Client: My target is a Glc-family PTS system IIA component from Bacillota, possibly just one domain of it: MFNLFKKKEVFTAPVAGTIIPLEEVKDPVFSQKMMGDGFAVVPSGQTVYAPMSGIISVCFPTHHAIGMKMDNGAEVLIHIGIDTVKLGGEGFKALVEQGQTIKQGDPLVHVDLNLLKTKGYDATVMVVFPNQDIKVEKITRTIKENESVGIKF

My starting design is a 66-residue minibinder: EEEEEEVTEEDIESYIEFLEIGLDYFEKQLESADEEQEKEIEEAIEWLRILERALRKALRRFRRQQ

Here is the predicted structure of the unmutated complex.
Amino acid sequence: MFNLFKKKEVFTAPVAGTIIPLEEVKDPVFSQKMMGDGFAVVPSGQTVYAPMSGIISVCFPTHHAIGMKMDNGAEVLIHIGIDTVKLGGEGFKALVEQGQTIKQGDPLVHVDLNLLKTKGYDATVMVVFPNQDIKVEKITRTIKENESVGIKF
Amino acid sequence: EEEEEEVTEEDIESYIEFLEIGLDYFEKQLESADEEQEKEIEEAIEWLRILERALRKALRRFRRQQ
């Protein structure tokens, strides 16, 4: 089998906090995997980082969600918070733009967690793989950004 | 905690509305895009339409199982 990649990246956590199984998210569209399987992080960090190298496929105008196509062909949606589209972009600052090539560990979005908390929003970050079967380790623990997450593609 | 995790039609519909807001935004951006941006914006639109179709299929399936 020929491999076009120089080295194989492992998927990493995009934000510091507490990783939880996706099934525990209080949003049933995500927890029932209607947008794909994955994991979630209850965040303590305010910067969301690229979990693998790839391209920004979708930078939503409200910046609460980022769609990415990773170099390995996987498509990833990172959705920051529950119902946070209603903030209309308040509390989110994009650090990348549509179509940008990114490297693993590059900053993507800054999130004002204090603003979300003050306005009563759950800041849980969902990381899901639409239209792709993946194997994800279902764990609950403290995790730092850029730490390996057990994802098998 | 089965009652707290039940999906509703409104839950699914609100995510469809979210995707449609993104689609409208990118379709408007496409009107003024240069040649490089055009390809990237079209890929974004396609990505969003795939997700929207998946959610609409899930919604239809959900309604049938009620």

How does it sit?

Consultant: The structures and binding effects here are model predictions, not experimental findings. The binder lays two helices on the target. The first reaches target Asp27, Phe30, Phe60 and His64, while the second runs from target Val58 and Leu77 to Met34 and Met35. The binder's opening loop rests near target Pro28.

Client: Binder Ile12, in the first helix, packs against target Met34. Is the I12V mutant expected to keep, gain or lose binding?

Consultant: Likely to keep it. Valine, one carbon shorter, only grazes target Val29 and Met34, so the fuller contact seems to add little. The starting design remains the running best.

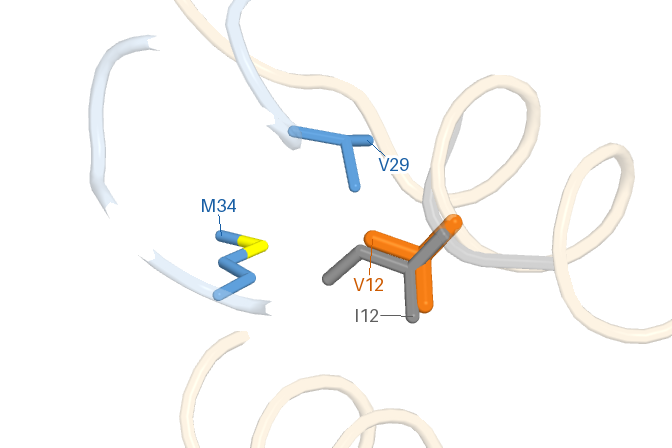
I12V beside target Val29 and Met34, with the old side chain gray, the new one orange and target residues blue. In every panel, a dashed line is a polar contact in that particular model; some don't hold up in repeat predictions, and the text doesn't count them.

Client: Binder Val7, in the loop, lies against target Pro28, Gln32 and Met34. Give me a call on V7I: keep, cut or indifferent?

Consultant: Indifferent; predicted binding is flat. Isoleucine holds Pro28 and Met34 but leaves Gln32. Either branched hydrophobic residue appears adequate, and Val7 stays.

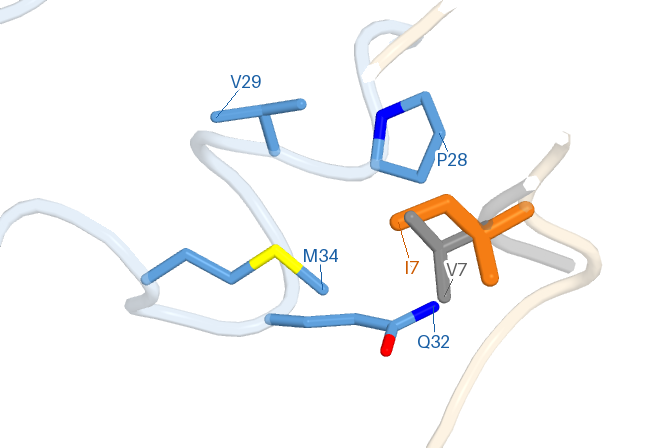
V7I with target Pro28, Gln32 and Met34.

Client: Binder Glu40, in the second helix, touches target Gly99. Does E40D leave binding unchanged?

Consultant: Yes, essentially unchanged in the model. Aspartate keeps the charge and still reaches Gly99. Binder Glu5 loses a backbone hydrogen bond to target Gln32, at no evident cost. Glu40 stays.

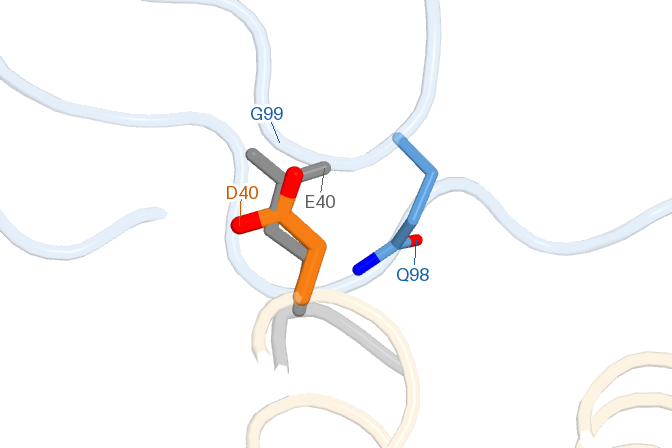
E40D near target Gln98 and Gly99.

Client: Binder Ala54, in the second helix, has no steady contact with the target. What verdict would you give A54R?

Consultant: Favourable; predicted binding goes up. Arginine hydrogen-bonds to the backbone of target Lys33, Met34 and Pro130 and packs against Pro130. Its length and multiple donors probably let it bridge two loops beyond alanine's reach. This mutant becomes the running best.

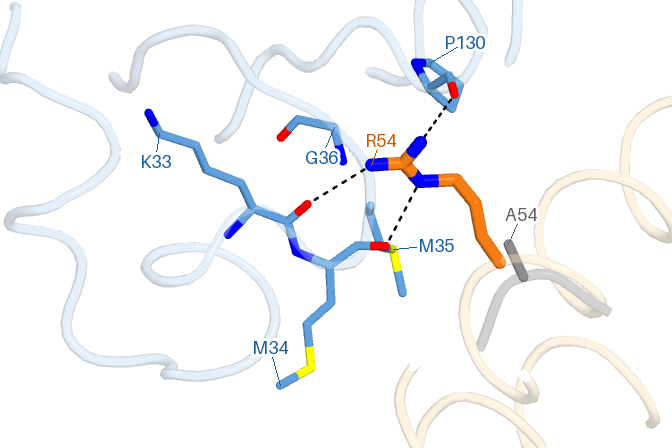
A54R among target Lys33, Met34, Met35 and Pro130.

Client: In that helix, binder Trp47 covers target Ser57, Val58, Gly67, Glu75, Val76, Leu77 and Pro130, while binder Ile50 brushes target Asn131. Should W47F with I50V keep, gain or lose binding?

Consultant: Likely to gain, by a large margin. Phe47 retains those contacts except Pro130, and Val50 settles against Asn131. Binder Ala44 now meets target Val58, and binder Leu51 meets target Leu77. Smaller side chains may let the helix seat more snugly, though neither edit can be credited alone. Both join Arg54 in the running best.

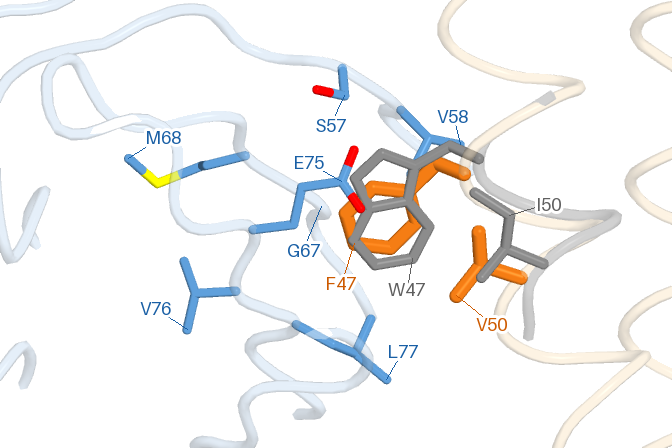
W47F and I50V, with target Ser57, Val58, Gly67, Glu75 and Leu77.

Client: Further along, binder Leu55 rests on target Met34 and Met35. Keep, cut or indifferent on L55A?

Consultant: Cut; predicted binding worsens sharply. Alanine barely reaches Met35, and binder Leu51 loses that methionine too. The methionine pair apparently needs a sizeable hydrophobic partner, so Leu55 stays.

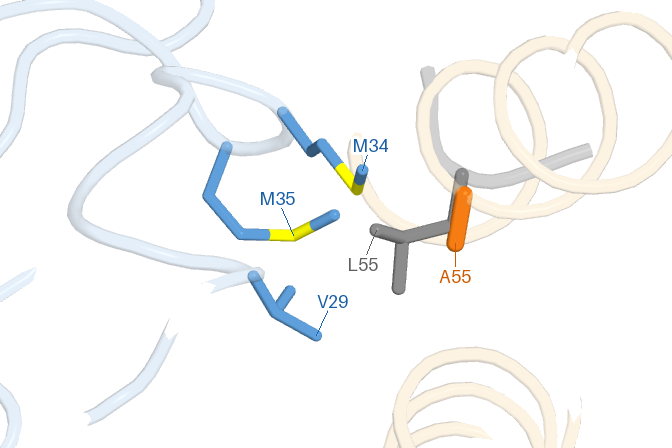
L55A facing target Met34 and Met35.

Client: Binder Phe47 spans target Ser57, Val58, Gly67, Glu75, Val76 and Leu77. Does F47L leave binding unchanged?

Consultant: No, computed binding goes down. Leucine keeps only Val58. It is hydrophobic, but probably lacks the breadth of a flat ring needed to cover these strands. Phe47 stays.

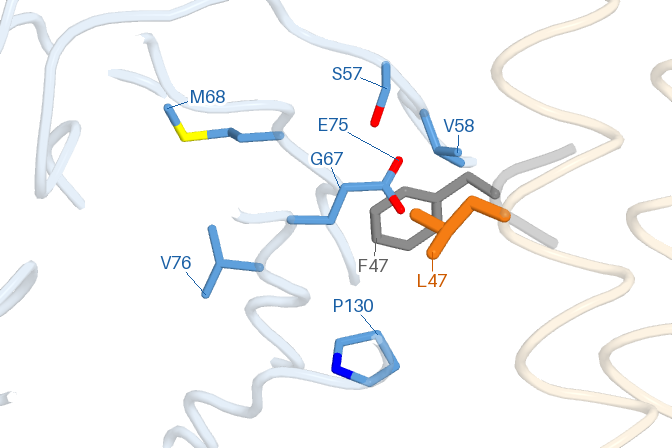
F47L over target Ser57, Val58, Gly67 and Glu75.

Client: Binder Tyr15, in the first helix, hydrogen-bonds to target Asp27 and packs against it, Val29, Phe30 and Met35. What is your verdict on Y15M together with F47Y, on that same strand patch?

Consultant: Unfavourable; predicted binding falls steeply. Met15 touches only Val29 and Phe30, losing the hydrogen bond. Tyr47 bonds to the backbone of target Val76, but both it and binder Leu51 lose target Leu77. Either edit could be responsible, and neither is carried forward.

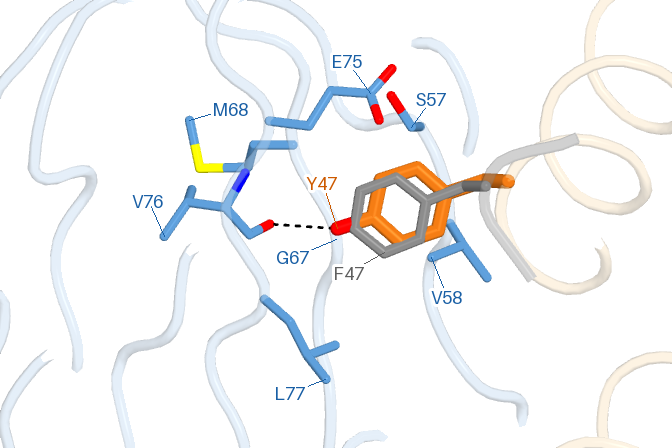
F47Y with target Ser57, Val58, Glu75, Val76 and Leu77.

Client: In the running best, binder Glu40 touches target Gly99 and has a backbone hydrogen bond to target Gln98. Is E40R expected to keep, gain or lose binding?

Consultant: Likely to lose. Arginine preserves both contacts and even adds a hydrogen bond to the Gly99 backbone, so the contacts don't explain it. Since aspartate is tolerated, the charge reversal may be the trouble. Glu40 stays.

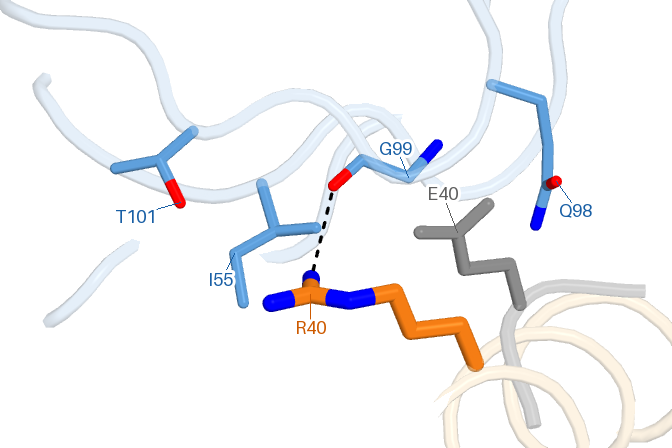
E40R beside target Gln98 and Gly99.

Client: Back to binder Phe47, lying across the strands around target Val58 and Leu77. What is your call on F47I?

Consultant: Cut; modelled binding is much worse. Isoleucine reaches just Val58 and Glu75, and binder Leu51 slips off Leu77. Like leucine, it probably covers too little, and branching near the backbone may also suit the helix less well.

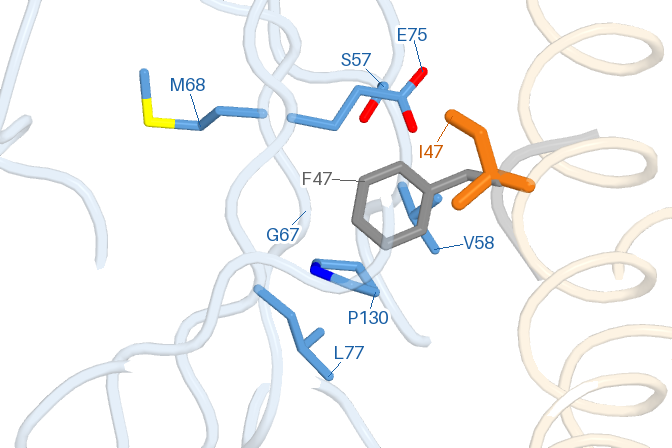
F47I with target Val58, Glu75 and Leu77.

Client: Binder Glu43, in the second helix, only skims target Ser57 and Lys69. Does E43D leave binding unchanged?

Consultant: Yes, the prediction hardly moves. The shorter acid has no steady target contact, and binder Ala44 loses target Val58. Position 43 looks peripheral, and Glu43 stays.

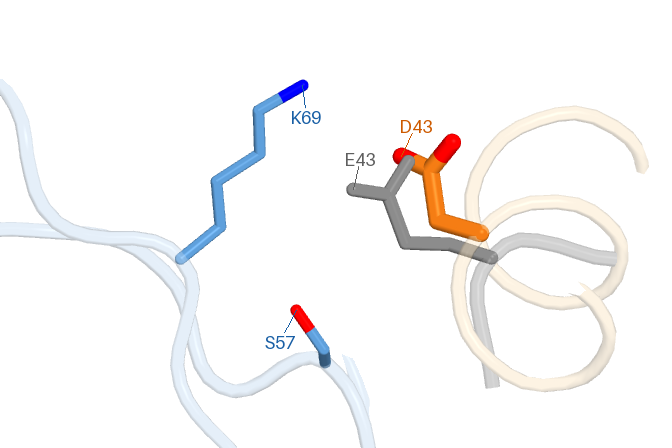
E43D near target Ser57 and Lys69.

Client: And your verdict on F47N, replacing the binder's ring on the Val58 and Leu77 patch of the target?

Consultant: Unfavourable; predicted binding drops heavily. Asparagine merely grazes target Ser57, Val58, Glu75 and Asn131. Binder Ala44, Leu51 and Arg54 each lose a packing contact too, suggesting that a small polar residue here unsettles the rest of the helix. Phe47 stays.

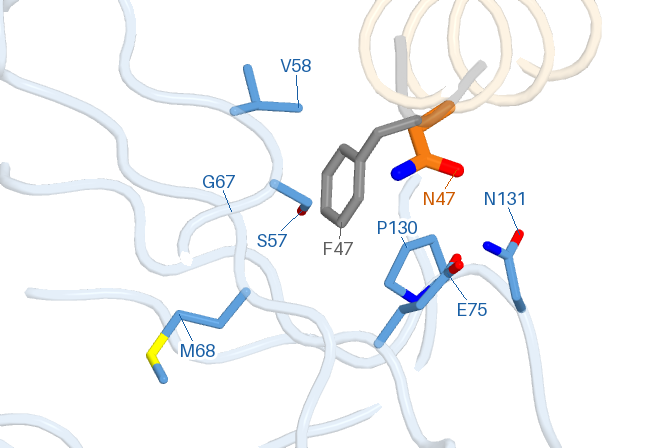
F47N with target Ser57, Val58, Glu75 and Asn131.

Client: Binder Tyr15 bonds to target Asp27 and lies against Val29, Phe30 and Met35. Would Y15F keep, gain or lose binding?

Consultant: Likely to lose a great deal. The ring keeps the three hydrophobic partners but loses Asp27, and binder Leu51 leaves target Leu77. Only a hydroxyl is removed, so its hydrogen bond appears important. Methionine lacks it too, which may partly explain the paired mutant. Tyr15 stays.

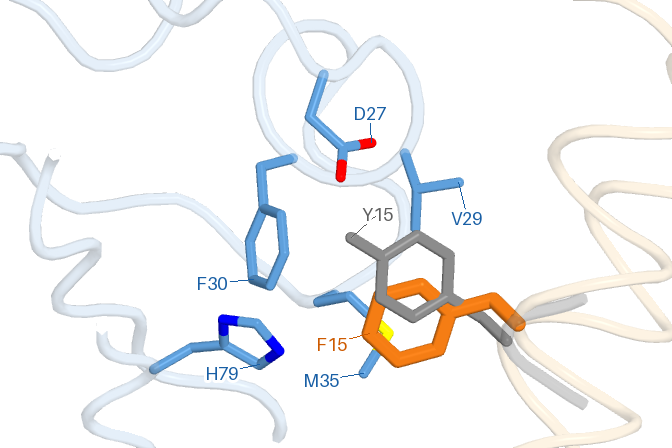
Y15F with target Asp27, Val29, Phe30 and Met35.

Client: Binder Phe18, in the first helix, packs against target Phe60, His64 and Val85. Keep, cut or indifferent on F18E?

Consultant: Keep; predicted binding improves greatly. Glutamate preserves that packing and adds hydrogen bonds to target His64 and His79. The histidines probably favour a carboxylate over a ring that cannot offer such bonds, enough to outweigh binder Phe47 losing target Val76 and binder Leu51 losing target Leu77. The running best now includes Glu18.

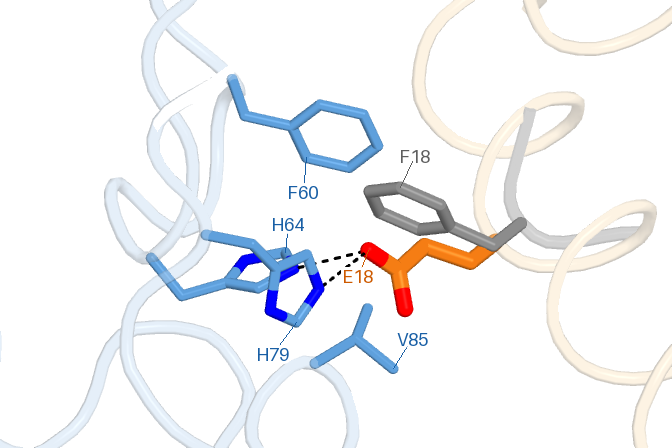
F18E among target Phe60, His64, His79 and Val85.

Client: Binder Glu20, in the same helix, makes no lasting target contact. Does E20Q leave binding unchanged?

Consultant: Yes, as modelled. Glutamine makes none either, so this charge seems unimportant. Binder Leu51 regains target Leu77 without clear benefit, and Glu20 stays.

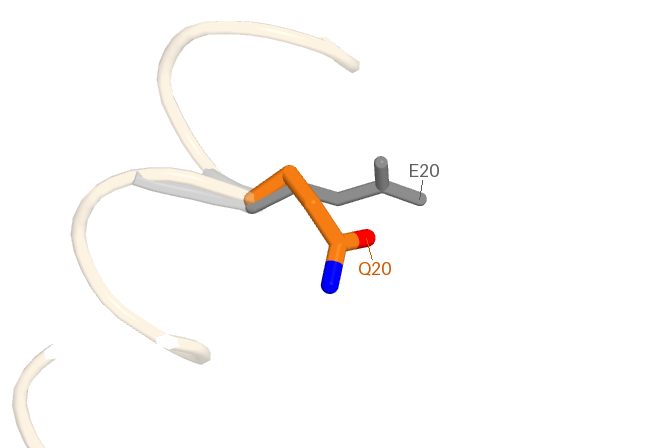
E20Q, with no target residue close enough to be drawn.

Client: Binder Glu5, in the loop, now just brushes target Lys26, Asp27, Pro28 and Gln32. What verdict would you give E5I?

Consultant: Neutral; predicted binding is flat. Isoleucine packs against Lys26 and Pro28, but extra contact from a possibly mobile loop seems to count for little. Glu5 stays.

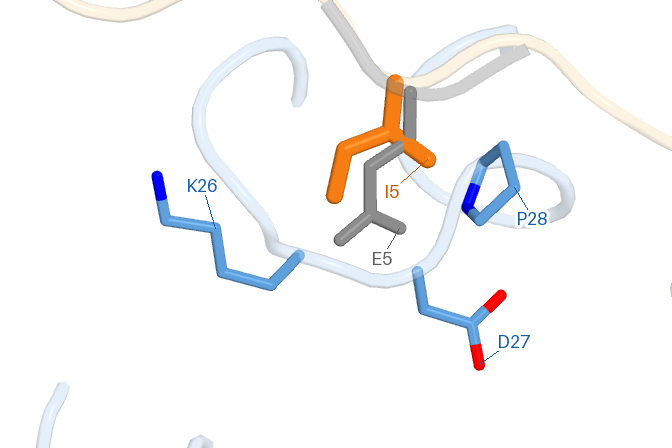
E5I beside target Lys26, Asp27 and Pro28.

Client: Binder Tyr25, in the first helix, leans on target Pro61. Is Y25F expected to keep, gain or lose binding?

Consultant: Likely to keep it. Phenylalanine leans on Pro61 too. Unlike Tyr15, this tyrosine has no hydrogen bond to the target, so its ring is presumably enough. The running best is unchanged.

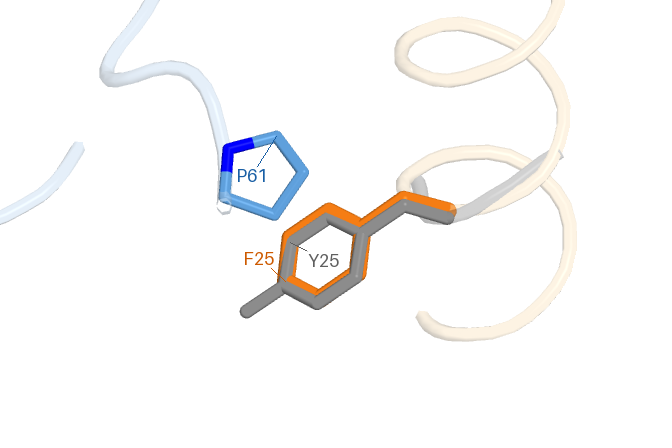
Y25F against target Pro61.

Client: Binder Glu2, in the loop, has no steady target contact, and binder Ala44, in the second helix, sits against target Val58. What is your call on E2S with A44N?

Consultant: Cut; predicted binding worsens greatly. Ser2 also stays clear of the target. Asn44 trades Val58 for packing on target Ser57 and hydrogen bonds to its backbone and to target Gln98. Meanwhile binder Glu40 loses target Gln98 and Gly99, and binder Glu18 loses target Phe60. The bulkier asparagine may displace the helix, though the two edits are not separated. Neither is kept.

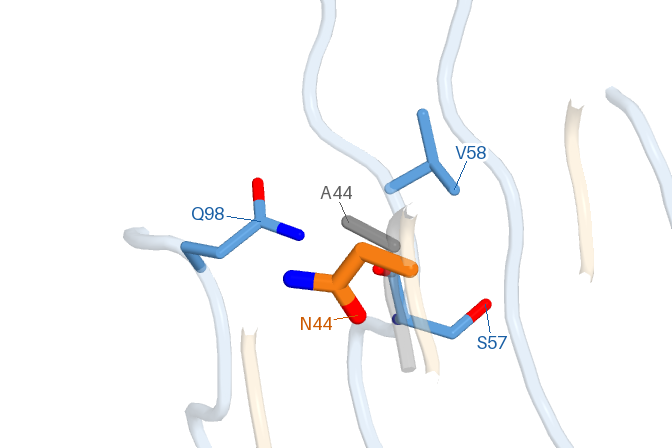
A44N with target Ser57, Val58 and Gln98.

Client: Which design comes out best overall?

Consultant: The one carrying F18E, W47F, I50V and A54R: EEEEEEVTEEDIESYIEELEIGLDYFEKQLESADEEQEKEIEEAIEFLRVLERRLRKALRRFRRQQ

It is predicted to bind far better than the start, with a confidently modelled interface.

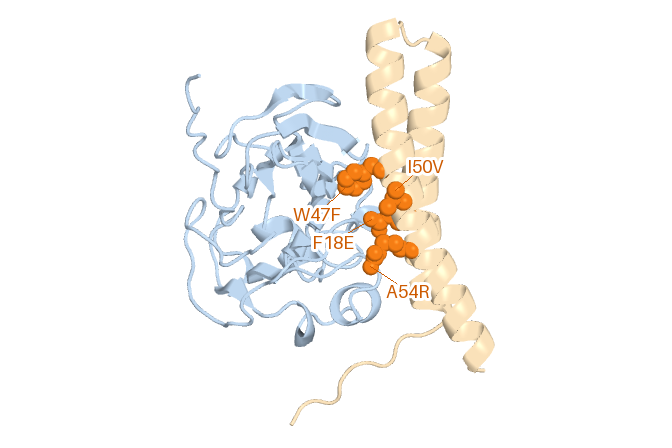
The whole final complex, with the target pale blue, the binder pale orange and side chains that differ from the start as orange spheres.

Client: So what does this target want from a binder?

Consultant: The predictions favour two precise polar anchors on the binder's first helix: Tyr15, with its hydroxyl on target Asp27, and Glu18, bonding to target His64 and His79. On the second helix, they favour Phe47 across the target's Val58 and Leu77 strands, alongside Val50, with Arg54 bonding to the target's loop backbones and Leu55 covering target Met34 and Met35. Binder positions 5, 7, 12, 20, 25 and 43 tolerate the substitutions tried.

They disfavour removing the Tyr15 hydroxyl, shrinking Leu55, placing leucine, isoleucine or asparagine at 47, and swapping the acid at 40 for arginine. Position 44 is probably best left small, though that rests on a paired edit. Added hydrogen bonds alone do not ensure better predicted binding; they seem to pay where they suit the target's chemistry and leave the main packing in place.